# Changing a minibinder against a carboxymuconolactone decarboxylase-like protein

The target is a carboxymuconolactone decarboxylase-like domain-containing protein from the Nitrospinae/Tectomicrobia group.

Target sequence: MQKPPFIEALEKNAPELLPDAAKNVDFLNADTALPAKVKLLMAAMVDAIKSHPDGVKALVGMARQKGASEDEIKDTLRVVLAMDGMPGFVTATAAYQ

Starting binder: MSAYDEFEEVLESIASEARRNGESPEKILELMEDALDKFVEEKGFTPEEIIGLWLLIYLVLDE

The two are predicted to dock like this:
Amino acid sequence: MQKPPFIEALEKNAPELLPDAAKNVDFLNADTALPAKVKLLMAAMVDAIKSHPDGVKALVGMARQKGASEDEIKDTLRVVLAMDGMPGFVTATAAYQ
Amino acid sequence: MSAYDEFEEVLESIASEARRNGESPEKILELMEDALDKFVEEKGFTPEEIIGLWLLIYLVLDE
């Protein structure tokens, strides 16, 4: 498979930032003060608001693997609707694809 | 066990064995990239899911 271009750019120009980025992904996937599923759903909301449907799909998928229920996912979408309205909400429906 | 957790275990096994064998960091990265290729080929992931798995290589290398 092909290396993501942003990783290649960091390897070449700022390799010290790769472990820092990795620590953020690790934080989301760990049970800390909040369960991993909750943090992953929080991250999915950010991607929904930023119009990143592929990120929503990936992050909600990861949340499911960490035990997020369909009711918890539905609440997450409802929070996006409450806070961002229709644009973020439409993007958030990538959770179901 | 999540795919993230499963792949982390694979990478830690590679790092542990390679470090015991005195392999260079460059060789360890190559082995981990090869393992990622195989993991993605076996399981199938979207490009966004692959980003998280790829970054995990750098987490384990930094340990």
């Amino acid at each position: 498979m092909q290396k993501p271009p942003f990783i290649e750019a960091l390897e070449k120009n700022a390799p010290e930032l790769l472990p820092d980025a990795a620590k953020n992904v690790d934080f989301l996937n760990a049970d800390t003060a909040l369960p991993a599923k909750v943090k992953l759903l929080m991250a999915a909301m950010v991607d929904a608001i930023k119009s990143h449907p592929d990120g929503v799909k990936a992050l909600v998928g990861m949340a499911r693997q960490k035990g997020a229920s369909e009711d918890e996912i539905k609440d997450t979408l409802r929070v996006v609707l409450a806070m961002d309205g229709m644009p973020g909400f439409v993007t958030a429906t990538a959770a179901y694809q | 066990m999540s795919a993230y957790d499963e792949f982390e275990e694979v990478l830690e096994s590679i790092a542990s064995e390679a470090r015991r064998n005195g392999e260079s960091p460059e060789k360890i990265l190559e082995l981990m990239e090869d393992a990622l290729d195989k993991f993605v080929e076996e399981k199938g992931f979207t490009p966004e899911e692959i980003i998280g798995l790829w970054l995990l290589i750098y987490l384990v290398l930094d340990e």

All structures and effects on binding here are computed rather than measured.

## Tyr4Phe, Asp37Ser, Glu48Pro, Tyr58Arg

Binder Tyr4, Asp37 and Tyr58 hydrogen-bond to target Asp26, Met1 and Glu11 respectively, while Glu48 touches target Asp54. What does replacing all four do?

Prediction: The mutant comes out far behind and cannot be confidently placed on the target. Lost hydrogen bonds may contribute. The starting binder remains the current lead, the basis of each mutant until one outperforms it.

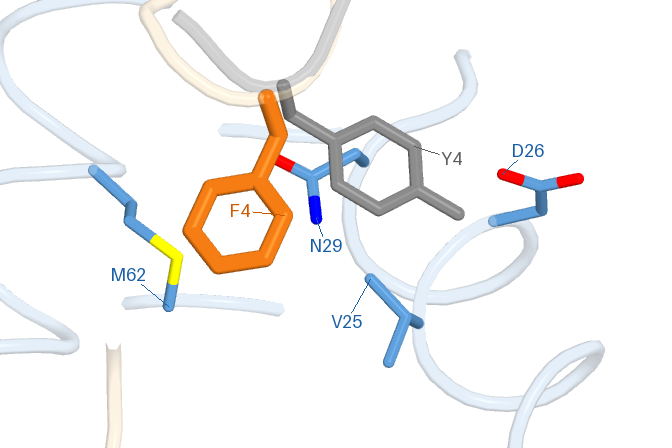
Tyr4Phe beside target Val25, Asp26 and Asn29, with the old side chain gray, the new orange and target residues blue. Each close-up shows one of several predicted models, with close polar atoms joined by dashes; some don't hold up in repeat predictions, and the text doesn't count them.

## Tyr58Lys, Leu59Ala

On binder helix 3, Tyr58 lies against target Ile7, Glu11 and Leu18, and Leu59 against target Ala22, Lys23 and Asp26. How do lysine and alanine compare?

Prediction: Binding is predicted to weaken greatly, with no reliable docking. Both changes remove nonpolar bulk that probably covers this surface.

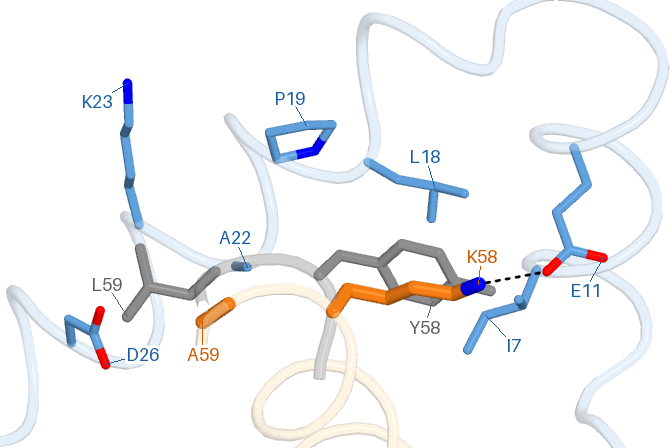
Tyr58Lys and Leu59Ala beside target Ile7, Glu11 and Ala22.

## Tyr58Val, Asp62Trp

What if binder Tyr58 shrinks to valine while Asp62, touching target Pro19, grows to tryptophan?

Prediction: The pair underperforms badly in silico, leaving the complex uncertain. A ring one turn away apparently cannot substitute for the tyrosine.

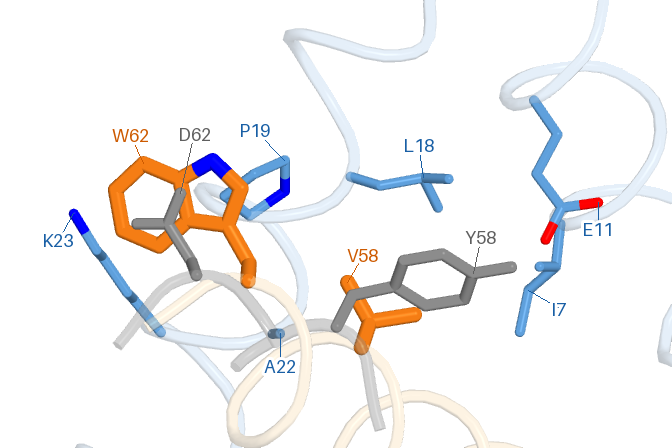
Tyr58Val and Asp62Trp beside target Glu11, Leu18 and Pro19.

## Leu36His, Leu59Met

Binder Leu36, on helix 2, touches target Met1, and Leu59 meets target Ala22. What follows with histidine and methionine?

Prediction: The modelled interface deteriorates sharply, and no dependable arrangement emerges. Polar histidine may suit the target's methionine poorly, though neither change is isolated.

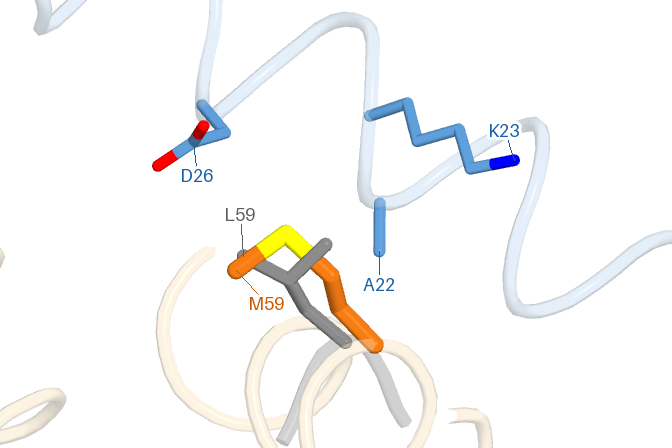
Leu59Met beside target Ala22, Lys23 and Asp26.

## Glu8Lys, Asn21Lys

On binder helix 1, Glu8 sits near the likewise negative target Asp26, and Asn21 has no lasting contact. What do two lysines do?

Prediction: They are predicted to strengthen binding, and both enter the current lead. Binder Lys8 forms a salt bridge with target Asp26, whose backbone gains a hydrogen bond with binder Tyr4. Turning repulsion into attraction is the likely cause, since Lys21 finds no steady partner.

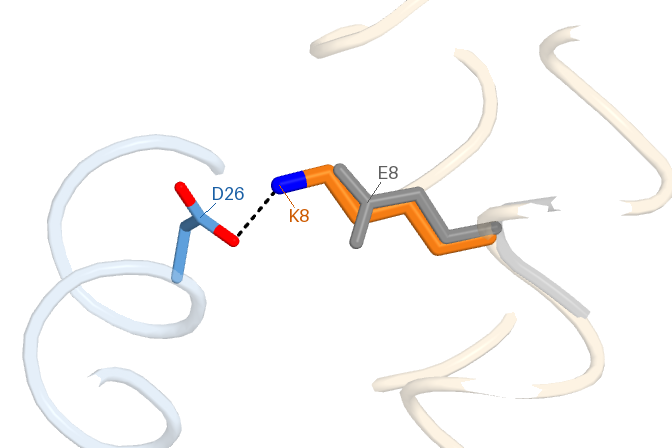
Glu8Lys beside target Asp26.

## Ala3Asp, Asp37Glu

Binder Ala3 hydrogen-bonds through its backbone to target Gln65, and Asp37 to the backbone of target Met1. How do longer side chains fare?

Prediction: The mutant comes out ahead and becomes the current lead. Asp3 keeps the backbone bond and adds packing and a side-chain hydrogen bond to target Gln65. That plausibly outweighs the bond lost at Glu37, which still touches target Met1.

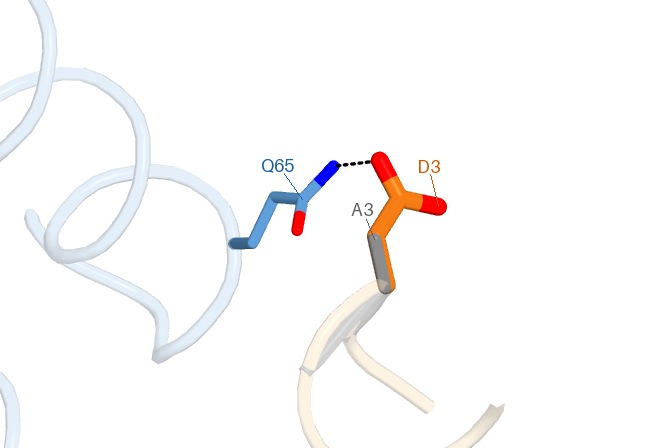
Ala3Asp beside target Gln65.

## Lys8Gln, Leu29Ile, Glu48Asp, Glu49Val

Binder Lys8 pairs with target Asp26, Leu29 grazes target Glu11, and Glu48 and Glu49 both meet target Ala58. What happens when all four change?

Prediction: Binding is predicted to diminish. Asp48 hydrogen-bonds to the backbone of target Gly55 and Val49 retains its contact, but Gln8 gives up the salt bridge, perhaps the main cost.

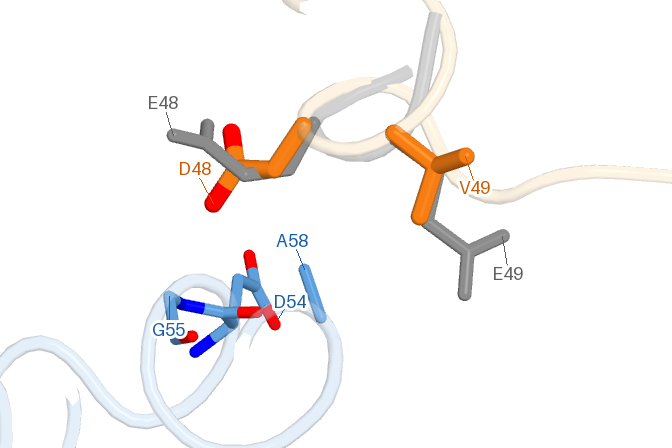
Glu48Asp and Glu49Val beside target Asp54, Gly55 and Ala58.

## Ser2Gln, Thr46Ser, Gly52Phe, Leu59Arg

Binder Ser2 touches target Gln65, Thr46 and Gly52 skim target Lys57 and Val25, and Leu59 reaches target Asp26. What do mostly larger residues bring?

Prediction: The mutant falls far behind, although Arg59 forms a salt bridge with target Asp26 and Phe52 meets target Val25, Leu59 and Met62. Binder Tyr4 loses a hydrogen bond to that aspartate, possibly through crowding.

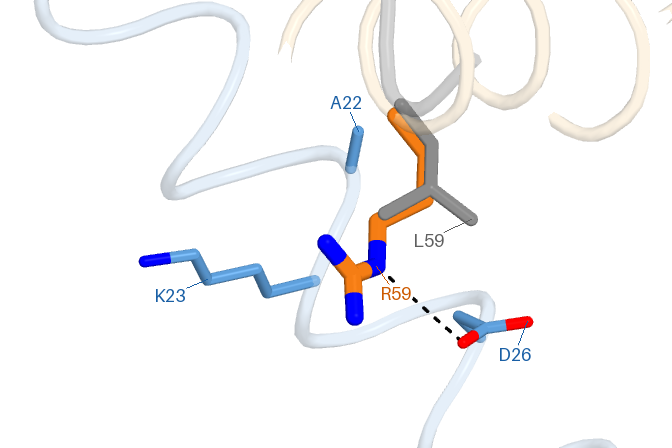
Leu59Arg beside target Ala22, Lys23 and Asp26.

## Asp3Lys, Gly52Leu

Binder Asp3 bonds to target Gln65, while Gly52 hardly reaches target Val25. How do lysine and leucine perform?

Prediction: They underperform in silico. Leu52 rests against target Val25 and Met62, but Lys3 lacks the side-chain hydrogen bond. Binder Leu55 loses target Ala21, as it did alongside Phe52, suggesting that bulk here disturbs nearby packing.

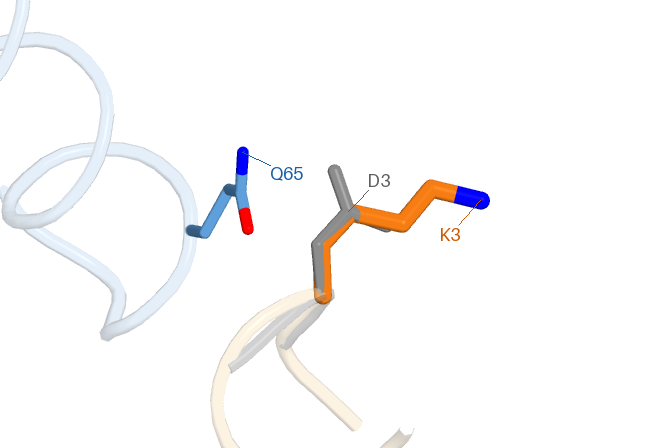
Asp3Lys beside target Gln65.

## Asp5Gly, Lys8Gln, Glu33Ile, Leu36Lys

Binder Asp5, Lys8 and Glu33 form salt bridges with target Lys66, Asp26 and Lys3, and Leu36 touches target Met1. What does exchanging them do?

Prediction: Binding is predicted to weaken drastically, with the binder's placement unresolved. The replacements cannot preserve those charge pairs, a probable contributor.

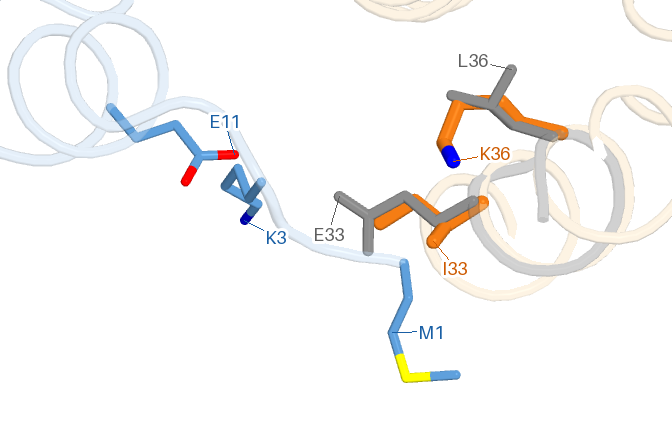
Glu33Ile and Leu36Lys beside target Met1, Lys3 and Glu11.

## Ser2His, Tyr4Arg, Glu33Tyr, Glu48His

Binder Ser2, Tyr4, Glu33 and Glu48 engage target Gln65, Asp26, Lys3 and Asp54 respectively. How does a less acidic set compare?

Prediction: The modelled interface deteriorates markedly. Arg4 gains a salt bridge to target Asp26, while Tyr33 hydrogen-bonds to target Lys3 and Glu11. These may not repay losing the binder's Tyr4 ring and Glu33 salt bridge.

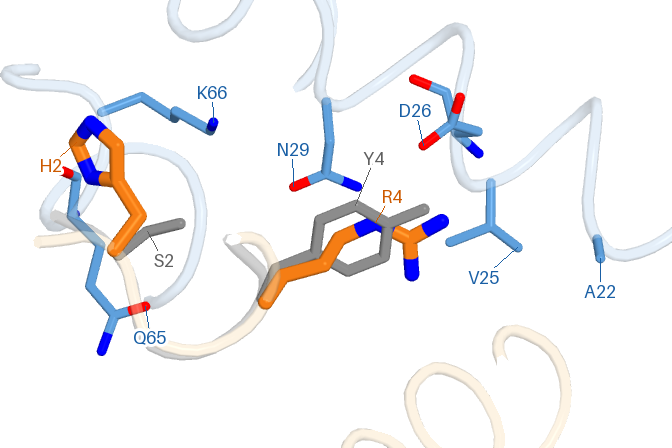
Tyr4Arg and Ser2His beside target Asp26, Asn29 and Gln65.

## Asp3Ser, Trp54Leu

Binder Trp54 spans target Met1 through Pro4 plus Ile7, and Asp3 bonds to target Gln65. What happens with smaller residues?

Prediction: This mutant comes out far behind. Leu54 reaches only target Pro4 and Ile7, and Ser3 keeps only the backbone bond. Leucine seems too small to cover the target's N-terminal loop.

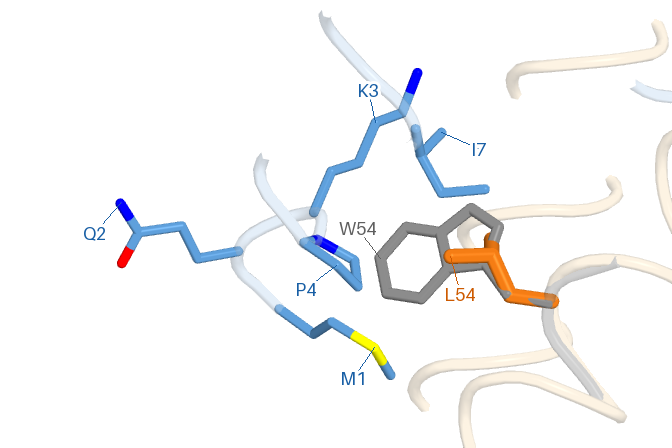
Trp54Leu beside target Met1 through Pro4 and Ile7.

## Leu29Gln, Leu31Met, Ile51Asp, Leu56Ala

Binder Leu29 brushes target Glu11, Ile51 touches target Phe6, and Leu31 and Leu56 lack steady target partners. What comes of replacing these nonpolar residues?

Prediction: The modelled interface improves, and all four changes join the current lead. Gln29 hydrogen-bonds to target Glu11, a possible reason. Asp51 still touches target Phe6, and contacts reveal no role for Met31 or Ala56.

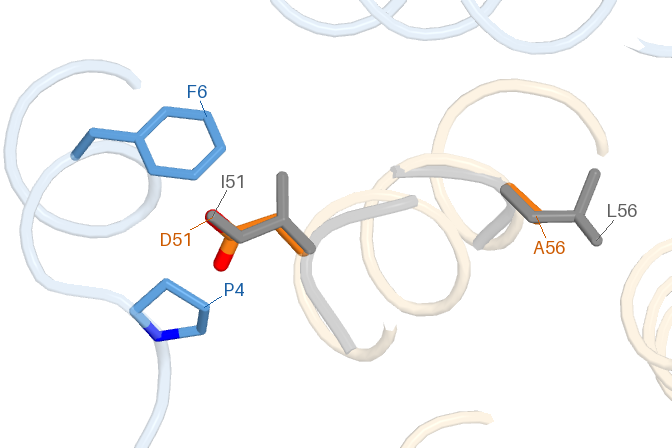
Ile51Asp and Leu56Ala with target Pro4 and Phe6.

## Asp3Ala, Lys8Glu, Glu37Asp, Asp51Ile

These binder positions contact target Gln65, Asp26, Met1 and Phe6 respectively. What if their starting residues return?

Prediction: The reversal is predicted to diminish binding. Glu8 again puts negative charge near target Asp26, and Ala3 offers target Gln65 only its backbone. Both probably contribute.

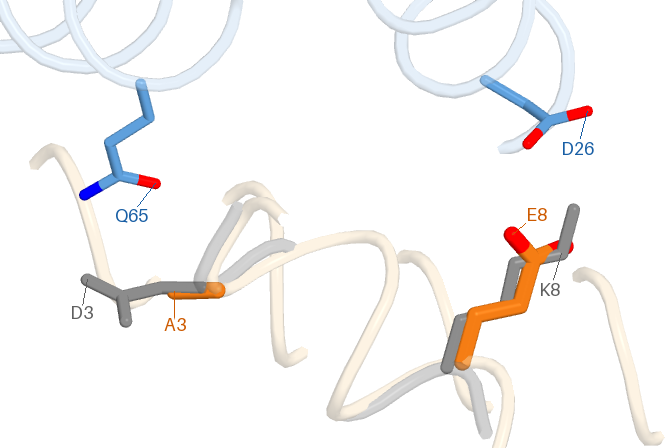
Asp3Ala and Lys8Glu beside target Gln65 and Asp26.

## Glu49Met, Asp62Glu

Binder Glu49 rests on target Ala58, and Asp62 on target Pro19. How do methionine and glutamate fare?

Prediction: The mutant underperforms in silico. Both residues keep their partners, so the contacts leave this unexplained.

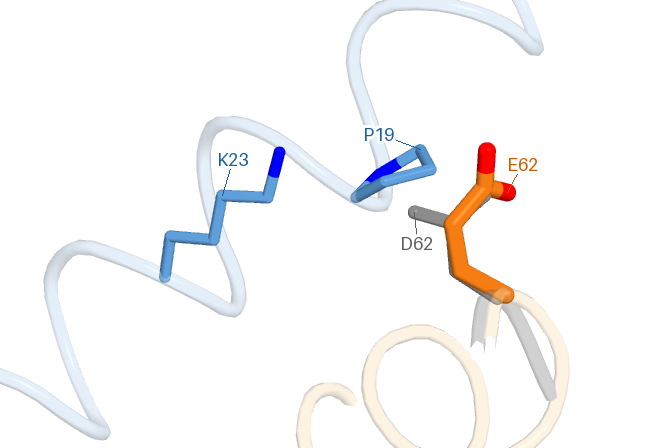
Asp62Glu beside target Pro19 and Lys23.

## Tyr4Ile, Asp62Trp

Binder Tyr4 covers target Val25, Asp26 and Asn29, while Asp62 meets target Pro19. What do more hydrophobic residues do?

Prediction: Binding is predicted to weaken substantially. Trp62 keeps its partner, but Ile4 touches only target Asn29, suggesting that tyrosine's reach and hydrogen bond matter.

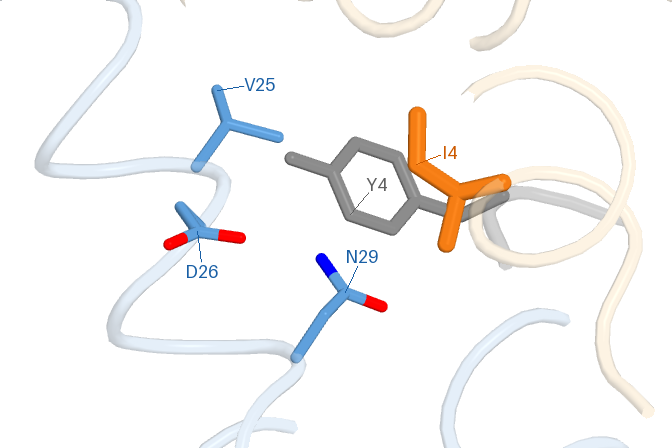
Tyr4Ile beside target Val25, Asp26 and Asn29.

## Ser2Asp, Glu48Lys, Trp54Gln, Tyr58Asn

Binder Ser2 adjoins target Lys66, Glu48 sits near negative target Asp54, and Trp54 and Tyr58 share target Ile7. What follows from complementary charges and two amides?

Prediction: The mutant lands far behind, without a trustworthy bound structure. Losing both aromatic side chains probably overwhelms any charge benefit.

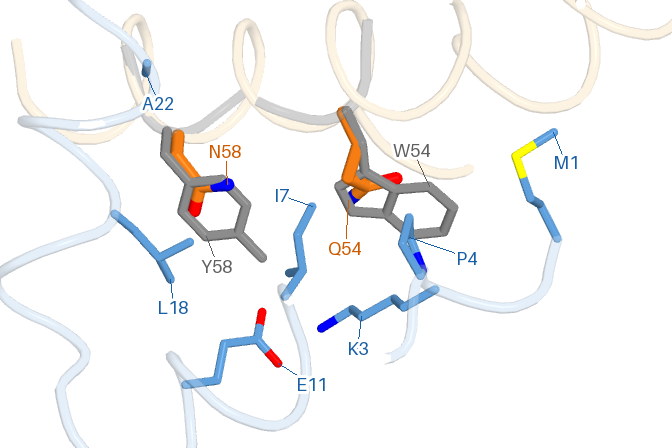
Trp54Gln and Tyr58Asn beside target Pro4, Ile7 and Glu11.

## Tyr58Leu, Leu59Phe

Binder Tyr58 hydrogen-bonds to target Glu11, and Leu59 lies against target Ala22, Lys23 and Asp26. What if the aromatic ring moves one position along?

Prediction: The modelled interface deteriorates severely. Phe59 keeps the same partners and Leu58 still touches target Ile7 and Leu18. However, target Glu11 loses its bonds to binder positions 58 and 29, and binder Glu33 loses its salt bridge. Tyrosine may anchor this polar network.

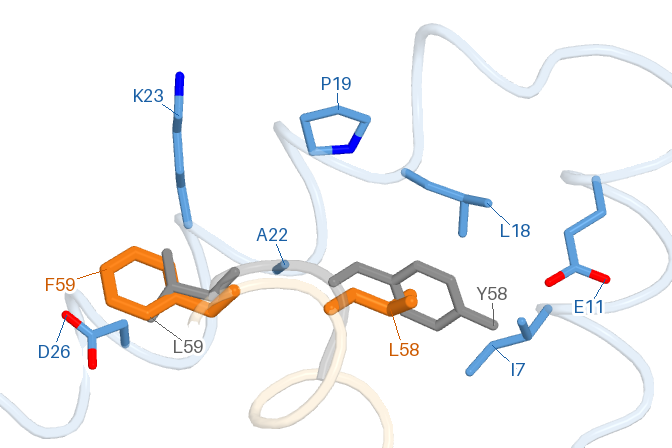
Tyr58Leu and Leu59Phe beside target Glu11, Leu18 and Ala22.

## The final design and what the target wants

The best design carries Ala3Asp, Glu8Lys, Asn21Lys, Leu29Gln, Leu31Met, Asp37Glu, Ile51Asp and Leu56Ala. It comes out far ahead of the start in the prediction, with a confidently modelled interface.

Final binder: MSDYDEFKEVLESIASEARRKGESPEKIQEMMEDALEKFVEEKGFTPEEIDGLWLAIYLVLDE

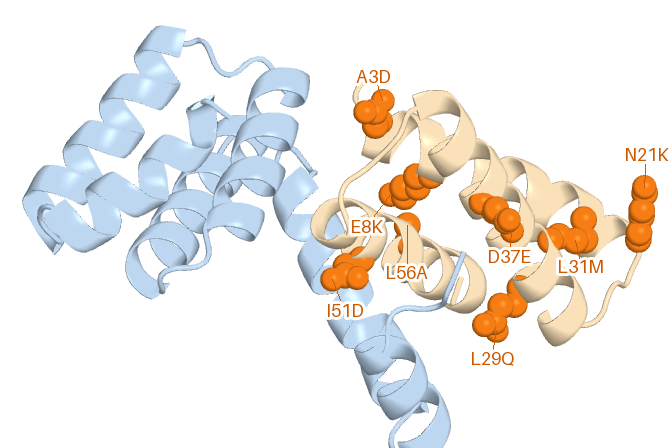
The final complex, with the target pale blue, the binder pale orange and side chains that differ from the start as orange spheres.

Because changes always come in groups, each position's role is an inference. The predictions favor three aromatic binder residues: Trp54 across the target's N-terminal loop, Tyr58 bonding to target Glu11, and Tyr4 bonding to target Asp26. They also favor keeping nonpolar Leu36 against target Met1 and Leu59 against target Ala22.

Around these, they favor matched polar partners: binder Lys8, Asp5 and Glu33 opposite target Asp26, Lys66 and Lys3, and hydrogen bonds from binder Asp3 and Gln29 to target Gln65 and Glu11. They disfavor replacing the aromatic residues, adding bulk at binder position 52, and placing negative charge at binder position 8.